The target is a NigD-like C-terminal beta sandwich domain-containing protein from Bacteroidota.

Target sequence: MNKKTLPLLLLAVLFTIAYTSCKKADDKPVVRESDSYFPLEIGKYVIYNVDSTIWDDTNCVKIVRRYQMMYRVADTFTDTKGRASYRVDVSIRKKAEDPWLIQSVMYATNTGQELELSYSQLRFVKMIYPISEGRTWLGNAYVNTADPGLTYFNDWNYRYVNVDMPFSNGQVNYENTVTVMQIDNKVNDPETQPRENAIRTYSKEVFAKGVGMVYREYYRWTYDASSKNNTDPNLVDTRCLKGDGVILRAVDHN

Starting minibinder sequence: MDIEEVIDLIHRVAEEFKDNDIDSLKLKIPDGTVQAELTKDGRLKVRVEDDDGDVFYFKTPLEDA

Predicted starting complex, target first:
Amino acid sequence: MNKKTLPLLLLAVLFTIAYTSCKKADDKPVVRESDSYFPLEIGKYVIYNVDSTIWDDTNCVKIVRRYQMMYRVADTFTDTKGRASYRVDVSIRKKAEDPWLIQSVMYATNTGQELELSYSQLRFVKMIYPISEGRTWLGNAYVNTADPGLTYFNDWNYRYVNVDMPFSNGQVNYENTVTVMQIDNKVNDPETQPRENAIRTYSKEVFAKGVGMVYREYYRWTYDASSKNNTDPNLVDTRCLKGDGVILRAVDHN
Amino acid sequence: MDIEEVIDLIHRVAEEFKDNDIDSLKLKIPDGTVQAELTKDGRLKVRVEDDDGDVFYFKTPLEDA
């Protein structure tokens, strides 16, 4: 009784082993162009050094706060349109030895045609595919710019520049990047036109193959020529601005 | 440092420049480092870096500081 059952069990194990070996093809995931510049895989992260600037026109002080920020792909889900979407946790710490604290959440959706990022209840088209030099799109098209607090997002013509080019963020060098210029708006200049009101809005992001965003530069400020702190037009270097900005420089990733 | 502490520090630095006719200063303070200079055209430039790495920049004519 026991002798007959042992040979059959050994044969079944051998067939099972051979069958499973035939199913283990050497298949690496195909990396789509749409995924190569912003990888969306659970556990993928980028760590940034951050310079956060406030121009305080009440005290005529420029404040630069320095900290670290991490983008981390934490989860996946299917959105209301049936698309694969990802939760990206945004964490901060003051110093490298401090624990990470979650600050906010972004949602990323790669449709194959667009990379969409949603945060603060706003949706941005950060990239379009295929990536080509000089290609333009309305990256803020889903932002309700009729809202008075959001009018400054109106008419941003995102544009690809420096496609497949090296880039240094000042801390790390990357060989294969693309730059997205988003806005470069300037009305007057406090240095040369101290009696005129002025506005500056600048935004650009750089993406590296296999990494994601490796550089972000954003600032928006106004100059009020009638402000008490700006009363002497002959002292150009004392001009007080009102606004904010941020620079993110990637320093680590997996 | 909060902004009110920095403003008080800047005013004290300005008084040192006015009272002692100096044109530059670099000090270690309990909460960070202060660097200040007086430009040739009479502007006081102050940079405060606190121990947390935050930086505060102030520039105004010395007589207004």
């Amino acid at each position: 009784m026991n002798k007959k059952t042992l040979p059959l069990l050994l044969l079944a194990v051998l067939f099972t082993i051979a069958y499973t070996s035939c199913k283990k093809a050497d298949d690496k995931p195909v990396v789509r162009e749409s995924d190569s510049y912003f990888p969306l895989e659970i556990g993928k992260y980028v760590i940034y050094n951050v310079d956060s600037t406030i121009w305080d026109d009440t005290n005529c002080v420029k404040i630069v706060r320095r900290y670290q920020m991490m983008y981390r792909v934490a989860d996946t889900f299917t959105d209301t349109k049936g698309r694969a979407s990802y939760r990206v946790d945004v964490s901060i710490r003051k110093k490298a030895e401090d624990p990470w604290l979650i600050q906010s959440v972004m949602y990323a959706t790669n449709t194959g045609q667009e990379l969409e990022l949603s945060y603060s209840q706003l949706r941005f088209v950060k990239m379009i595919y295929p990536i080509s030099e000089g290609r333009t799109w309305l990256g803020n098209a889903y932002v309700n710019t009729a809202d008075p607090g959001l009018t400054y997002f109106n008419d941003w013509n995102y544009r690809y520049v420096n496609v497949d080019m090296p880039f240094s963020n000042g801390q790390v060098n990357y060989e294969n990047t693309v730059t997205v210029m988003q806005i470069d708006n300037k009305v007057n200049d406090p240095e040369t036109q101290p009696r005129e009101n002025a506005i500056r809005t600048y935004s650009k992001e750089v993406f590296a193959k296999g990494v994601g965003m490796v550089y972000r530069e954003y600032y928006r400020w106004t100059y009020d020529a009638s402000s008490k702190n700006n009363t002497d037009p002959n002292l150009v270097d004392t001009r007080c601005l009102k606004g904010d900005g941020v620079i993110l420089r990637a320093v680590d990733h997996n | 440092m909060d902004i009110e502490e920095v403003i008080d520090l800047i005013h004290r630095v300005a008084e040192e420049f006015k009272d002692n006719d100096i044109d530059s200063l670099k000090l270690k303070i309990p909460d960070g480092t202060v660097q200040a200079e007086l430009t040739k055209d009479g502007r006081l430039k102050v940079r405060v870096e606190d121990d947390d790495g935050d930086v505060f920049y102030f520039k105004t004519p010395l007589e207004d500081a």

All structures and binding outcomes here come from computation rather than experiment.

The first design, E16L+F58N+T60N, has a predicted grip about as tight as before, so the starting binder remains the parent sequence. Binder position 16, in helix 1, makes no lasting contact as glutamate or leucine. On strand 4, Phe58 and Thr60 only graze the target, as do the asparagines that replace them. The pose shifts: binder Asp52 gains a salt bridge to target Lys94, while binder Glu49 loses one to target Arg66. Such exchanges may roughly cancel.

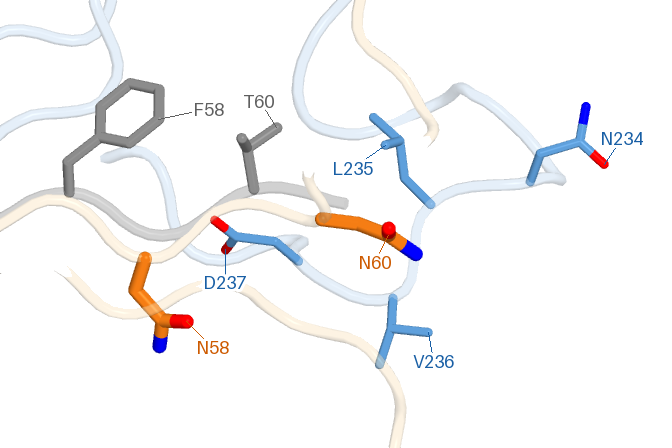
F58N+T60N near target Asn234, Leu235, Val236 and Asp237, with the old binder laid onto the new pose, old side chains gray, new ones orange and target residues blue. Only one of the repeated predictions is pictured each time, with dashes for its possible hydrogen bonds; the description keeps to bonds found in a majority of the models.

The F56W+Y57K design is predicted to be a far weaker binder than the parent sequence. In the parent's strand 4, Phe56 rests against target Val61 and Ile63, while Tyr57 pairs its backbone with target Lys62 and lies across that residue and Val64. The variant cannot be placed reliably, so its contacts are unknown. Tryptophan may be too bulky, or lysine a poor substitute for a flat ring, but the effects cannot be separated.

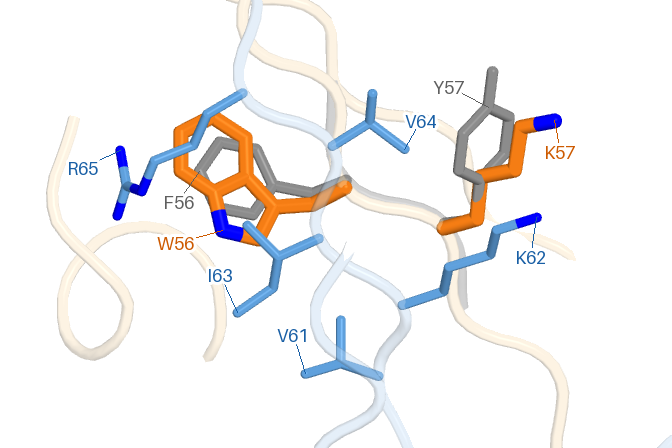
F56W+Y57K beside target Val61, Lys62, Ile63, Val64 and Arg65.

If I3L+D8A+D31N is made, binding is likely to be better, and this design becomes the parent sequence. Leu3, in binder helix 1, meets target Val61 and Ile63 just as isoleucine did. Position 8 in the helix and position 31 in a loop have no persistent partner before or after. Leucine might fit the hydrophobic patch better, and alanine generally favors a helix more than aspartate does, but the contacts do not identify a cause.

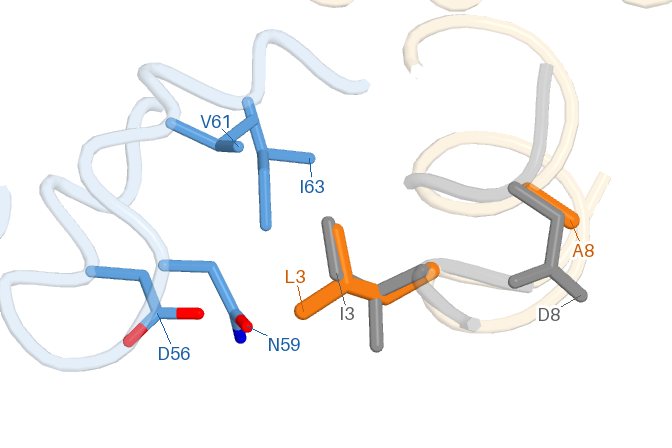
I3L+D8A with target Asp56, Asn59, Val61 and Ile63.

With D41W+D52Y+D54E, the modelled grip is far looser than before. Binder Asp41 sits in a loop without steady contact, but the other two aspartates face a basic patch. Loop residue Asp52 leans on target Lys94 and forms a salt bridge with Lys95. Asp54, on strand 4, bridges to target Arg65 and Lys94 and hydrogen-bonds to the Arg66 backbone. No dependable pose emerges for the variant. Removing one carboxylate and extending the reach of another plausibly disrupts this network.

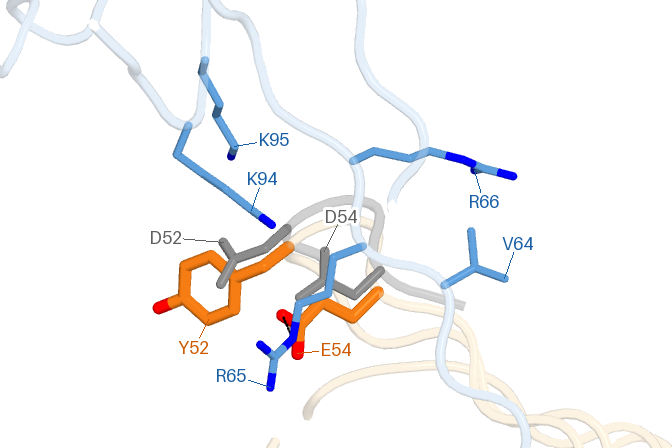
D52Y+D54E with target Val64, Arg65, Arg66, Lys94 and Lys95.

The T60K design is computed to be a stronger binder than the parent sequence, and it is carried forward. On binder strand 4, Thr60 only brushes target Thr238, whereas Lys60 lies against target Cys60 and hydrogen-bonds to Asn229. This replacement stands alone, so the gain belongs to it. Lysine's long aliphatic stem and terminal amine probably reach partners that threonine cannot.

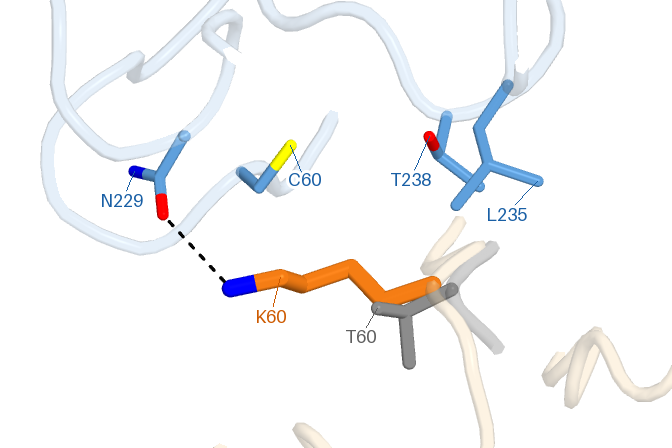
T60K among target Cys60, Asn229, Leu235 and Thr238.

Making I10P+Y57F is likely to give poorer binding. Binder Phe57 keeps tyrosine's contacts with target Lys62 and Val64, while Pro10 gives up isoleucine's faint contact with target Val61. Elsewhere, binder Leu3 also loses Val61, and Lys60 loses target Cys60 and Asn229. Proline lacks the amide hydrogen that a helix needs, so distortion of helix 1 is a reasonable suspicion, although the missing tyrosine hydroxyl could also matter.

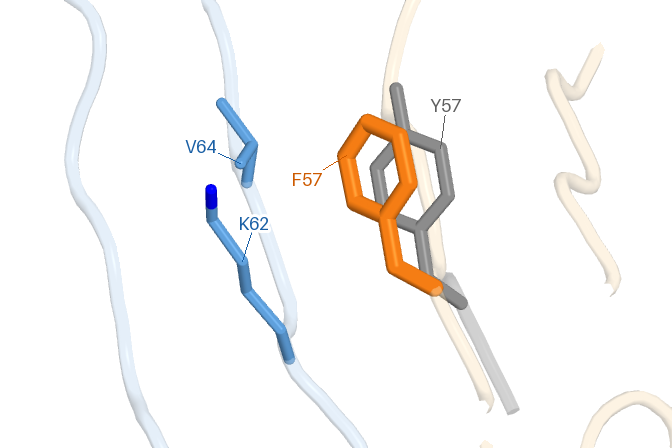
Y57F beside target Lys62 and Val64.

The predicted hold of M1W+V55Y+K59R is looser than the parent's. Binder Trp1, like methionine, only skims target Arg65. On strand 4, Tyr55 retains the backbone bond to target Val64 and adds packing there, but binder Tyr57 loses its packing against Lys62 and Val64, suggesting that the rings compete for one surface. Binder Arg59 stays against target Asp237 and hydrogen-bonds to its backbone, yet brings positive charge near target Arg239. Crowding or repulsion could outweigh the added contacts.

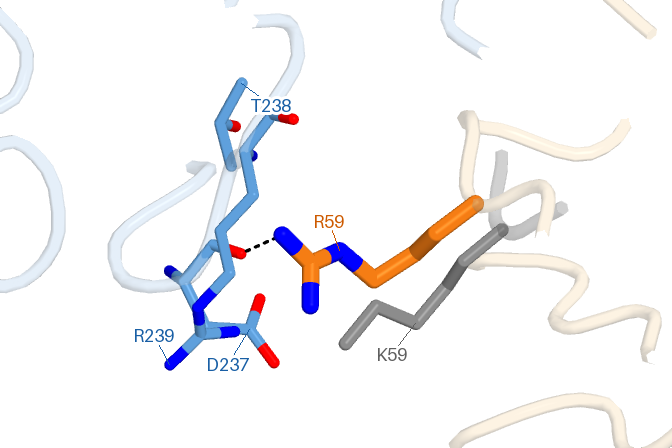
K59R with target Asp237, Thr238 and Arg239.

D54Y+F56Q is expected to bind far more weakly than the parent sequence. Binder position 54 loses its salt bridges to target Arg65 and Lys94, and position 56 leaves target Ile63. The pose shifts so that Tyr54 pairs its backbone with target Val64, and Gln56 with target Lys62. Those partners previously belonged to binder residues 55 and 57, so strand 4 appears to slip out of register. The original side chains may help set that alignment.

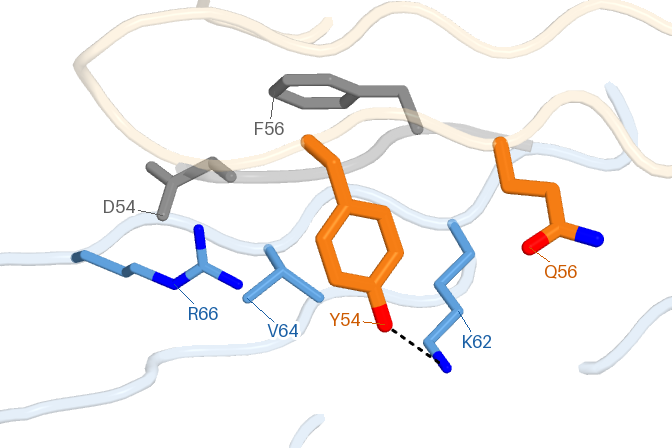
D54Y+F56Q with target Lys62, Val64 and Arg66, the old binder laid onto the new pose.

If F56K is made alone, binding is likely to be far poorer. Binder Phe56 contacts target Ile63 in the parent. Lys56 touches both Val61 and Ile63, and the backbone of binder Gly53 gains a hydrogen bond to target Arg66. The contacts alone therefore do not explain the loss. A likely cost is placing a charge against hydrophobic side chains that an aromatic ring suits better.

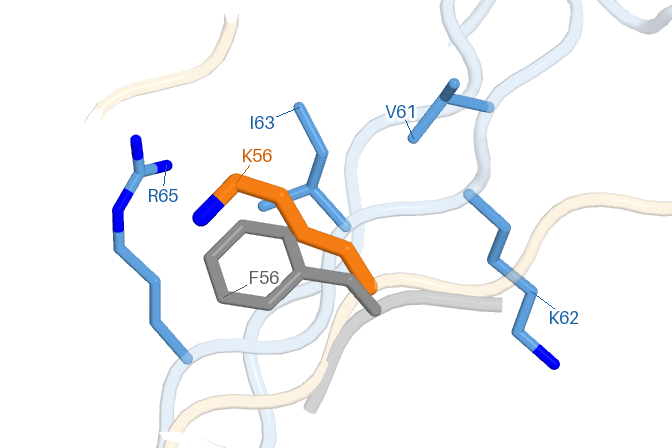
F56K beside target Val61, Lys62, Ile63 and Arg65.

The I7V+R12E design has a tighter predicted grip than before and becomes the parent sequence. Both replacements lie in binder helix 1. Val7 keeps isoleucine's contact with target Asn59, and position 12 has no regular partner with either charge. Binder Leu3 now reaches target Asp56, while binder Arg43 stops resting on target Asp237. The smaller valine may let the helix settle differently, or glutamate may suit the basic site from a distance, but neither is tested alone.

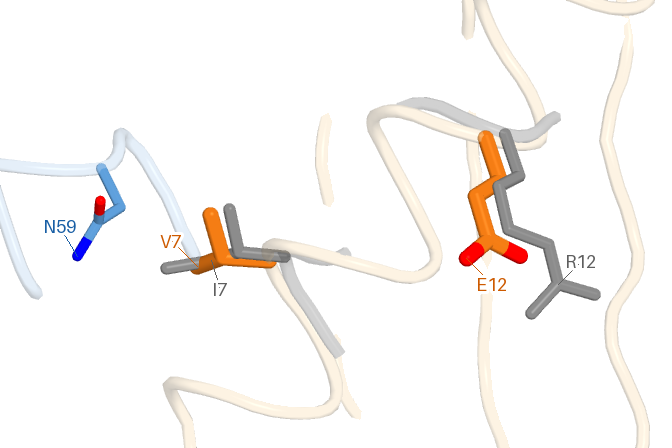
I7V+R12E with target Asn59.

K45V is predicted to bind much like the parent sequence and is not kept. Neither lysine nor valine at this position on binder strand 3 engages the target consistently, which probably explains why removing the charge matters so little.

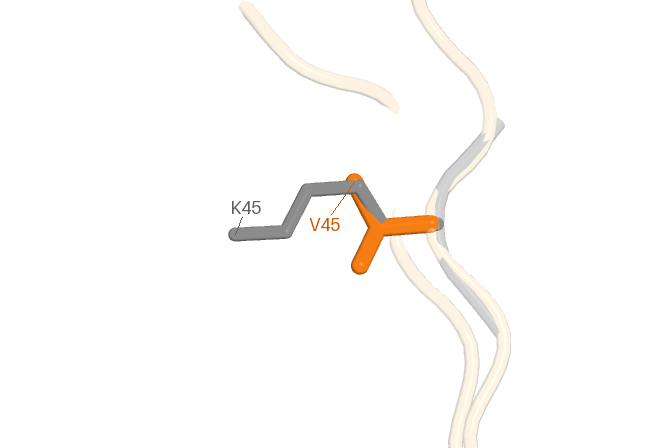
K45V, with no target residue close enough to draw.

With D54E+V55N+F58L, binding is likely to be far poorer. Along binder strand 4, Asn55 preserves the backbone bond to target Val64, and Leu58 remains as marginal as phenylalanine was. Glu54 keeps the salt bridge to target Arg65 but loses the one to Lys94 and the bond to the Arg66 backbone. The pose shifts, and binder Met1 and Phe56 lose their contacts with Arg65. Aspartate's shorter reach may matter as well as its charge, though D54E is never tested alone.

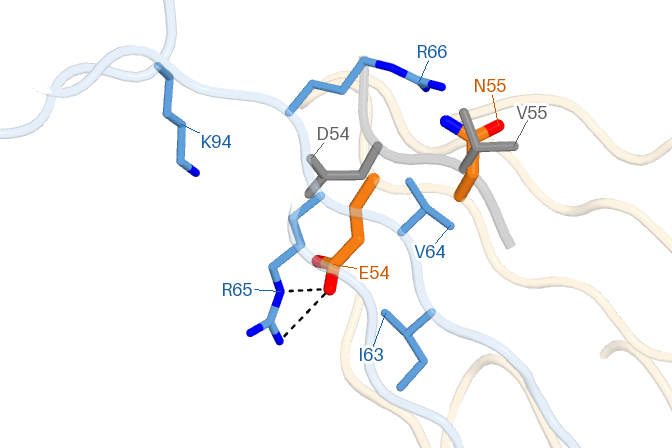
D54E+V55N with target Ile63, Val64, Arg65, Arg66 and Lys94.

The computed grip of I29L+G32A is essentially no tighter or looser than before, and the parent sequence stays. These modest replacements lie on binder strands 1 and 2, at positions without sustained target contact in either design.

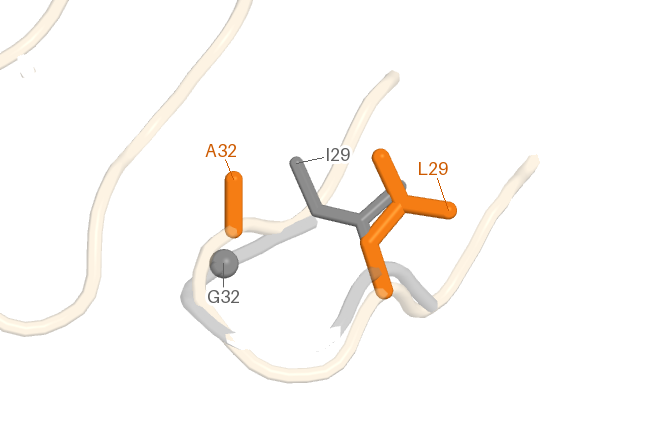
I29L+G32A, with no target residue near enough to show.

D51N is modelled as about equal to the parent sequence in binding and is not adopted. This binder loop residue only grazes target Lys95 as either acid or amide, so its charge seems dispensable. Binder Phe56 loses its contact with target Arg65 at no evident cost.

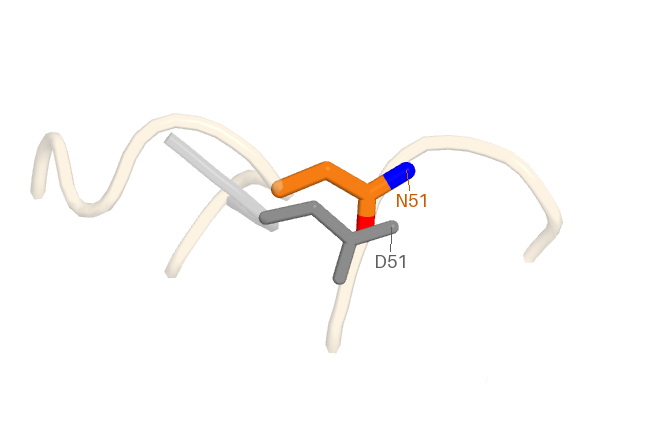
D51N, with no target residue within drawing range.

If D2E+D21G+G32A is made, binding is likely to be comparable, and the parent sequence is retained. Near the binder's amino terminus, Glu2 loses aspartate's slight contact with target Arg65. Loop position 21 and strand position 32 have no stable contact before or after. Binder Phe56 again parts from Arg65, suggesting that this contact is peripheral.

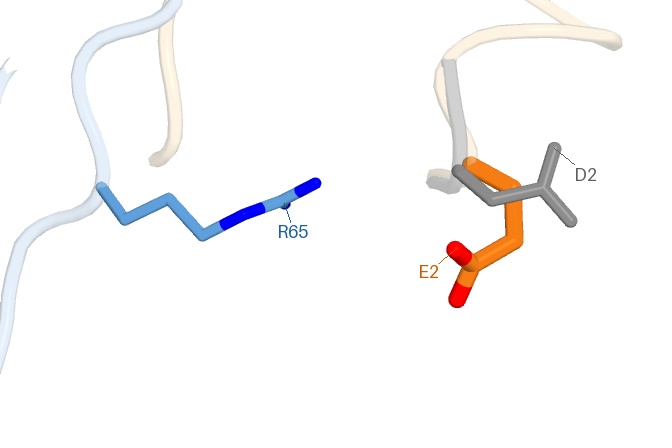
D2E near target Arg65.

The best design overall carries I3L+I7V+D8A+R12E+D31N+T60K. It is predicted to bind far better than the starting sequence, and its interface is modelled with confidence.

Final sequence: MDLEEVVALIHEVAEEFKDNDIDSLKLKIPNGTVQAELTKDGRLKVRVEDDDGDVFYFKKPLEDA

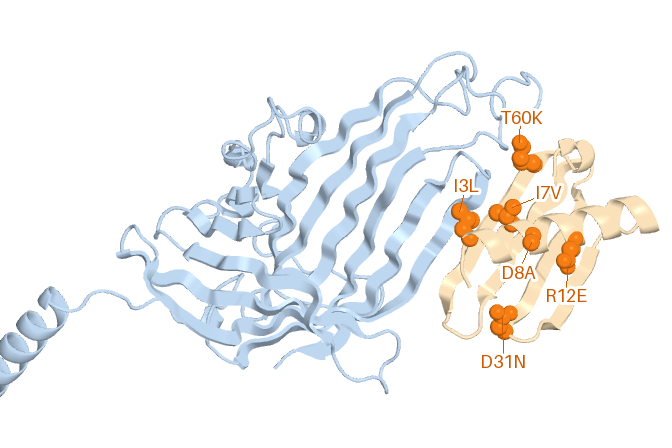
The whole final complex, with the target pale blue, the binder pale orange and side chains that differ from the start as orange spheres.

Against this target, the predictions favor a binder whose strand 4 pairs with the target strand, joining the backbones of binder Val55 and Tyr57 to target Val64 and Lys62. They favor hydrophobic cover for target Val61 and Ile63, supplied by binder Phe56 and Leu3, with Tyr57 lying over target Lys62 and Val64 and a compact Val7 against target Asn59. At one end of the pairing, binder Asp54 and Asp52 offer short acidic side chains to target Arg65, Lys94 and Lys95. At the other, binder Lys59 forms a salt bridge with target Asp237, and Pro61 rests on target Leu235 and Thr238. Between those two, the long Lys60 is the only gain traced to a single replacement. It keeps its contact with target Cys60 in the final model, though not the Asn229 hydrogen bond.

The predictions argue most directly against lysine at binder position 56. Less certainly, because the replacements come in combination, they disfavor changing Asp54 even to glutamate, putting proline in helix 1, replacing Tyr57 or crowding it from position 55, and bringing arginine close to target Arg239. The replacements tried at binder positions 29, 32, 45 and 51 leave predicted binding about where it was.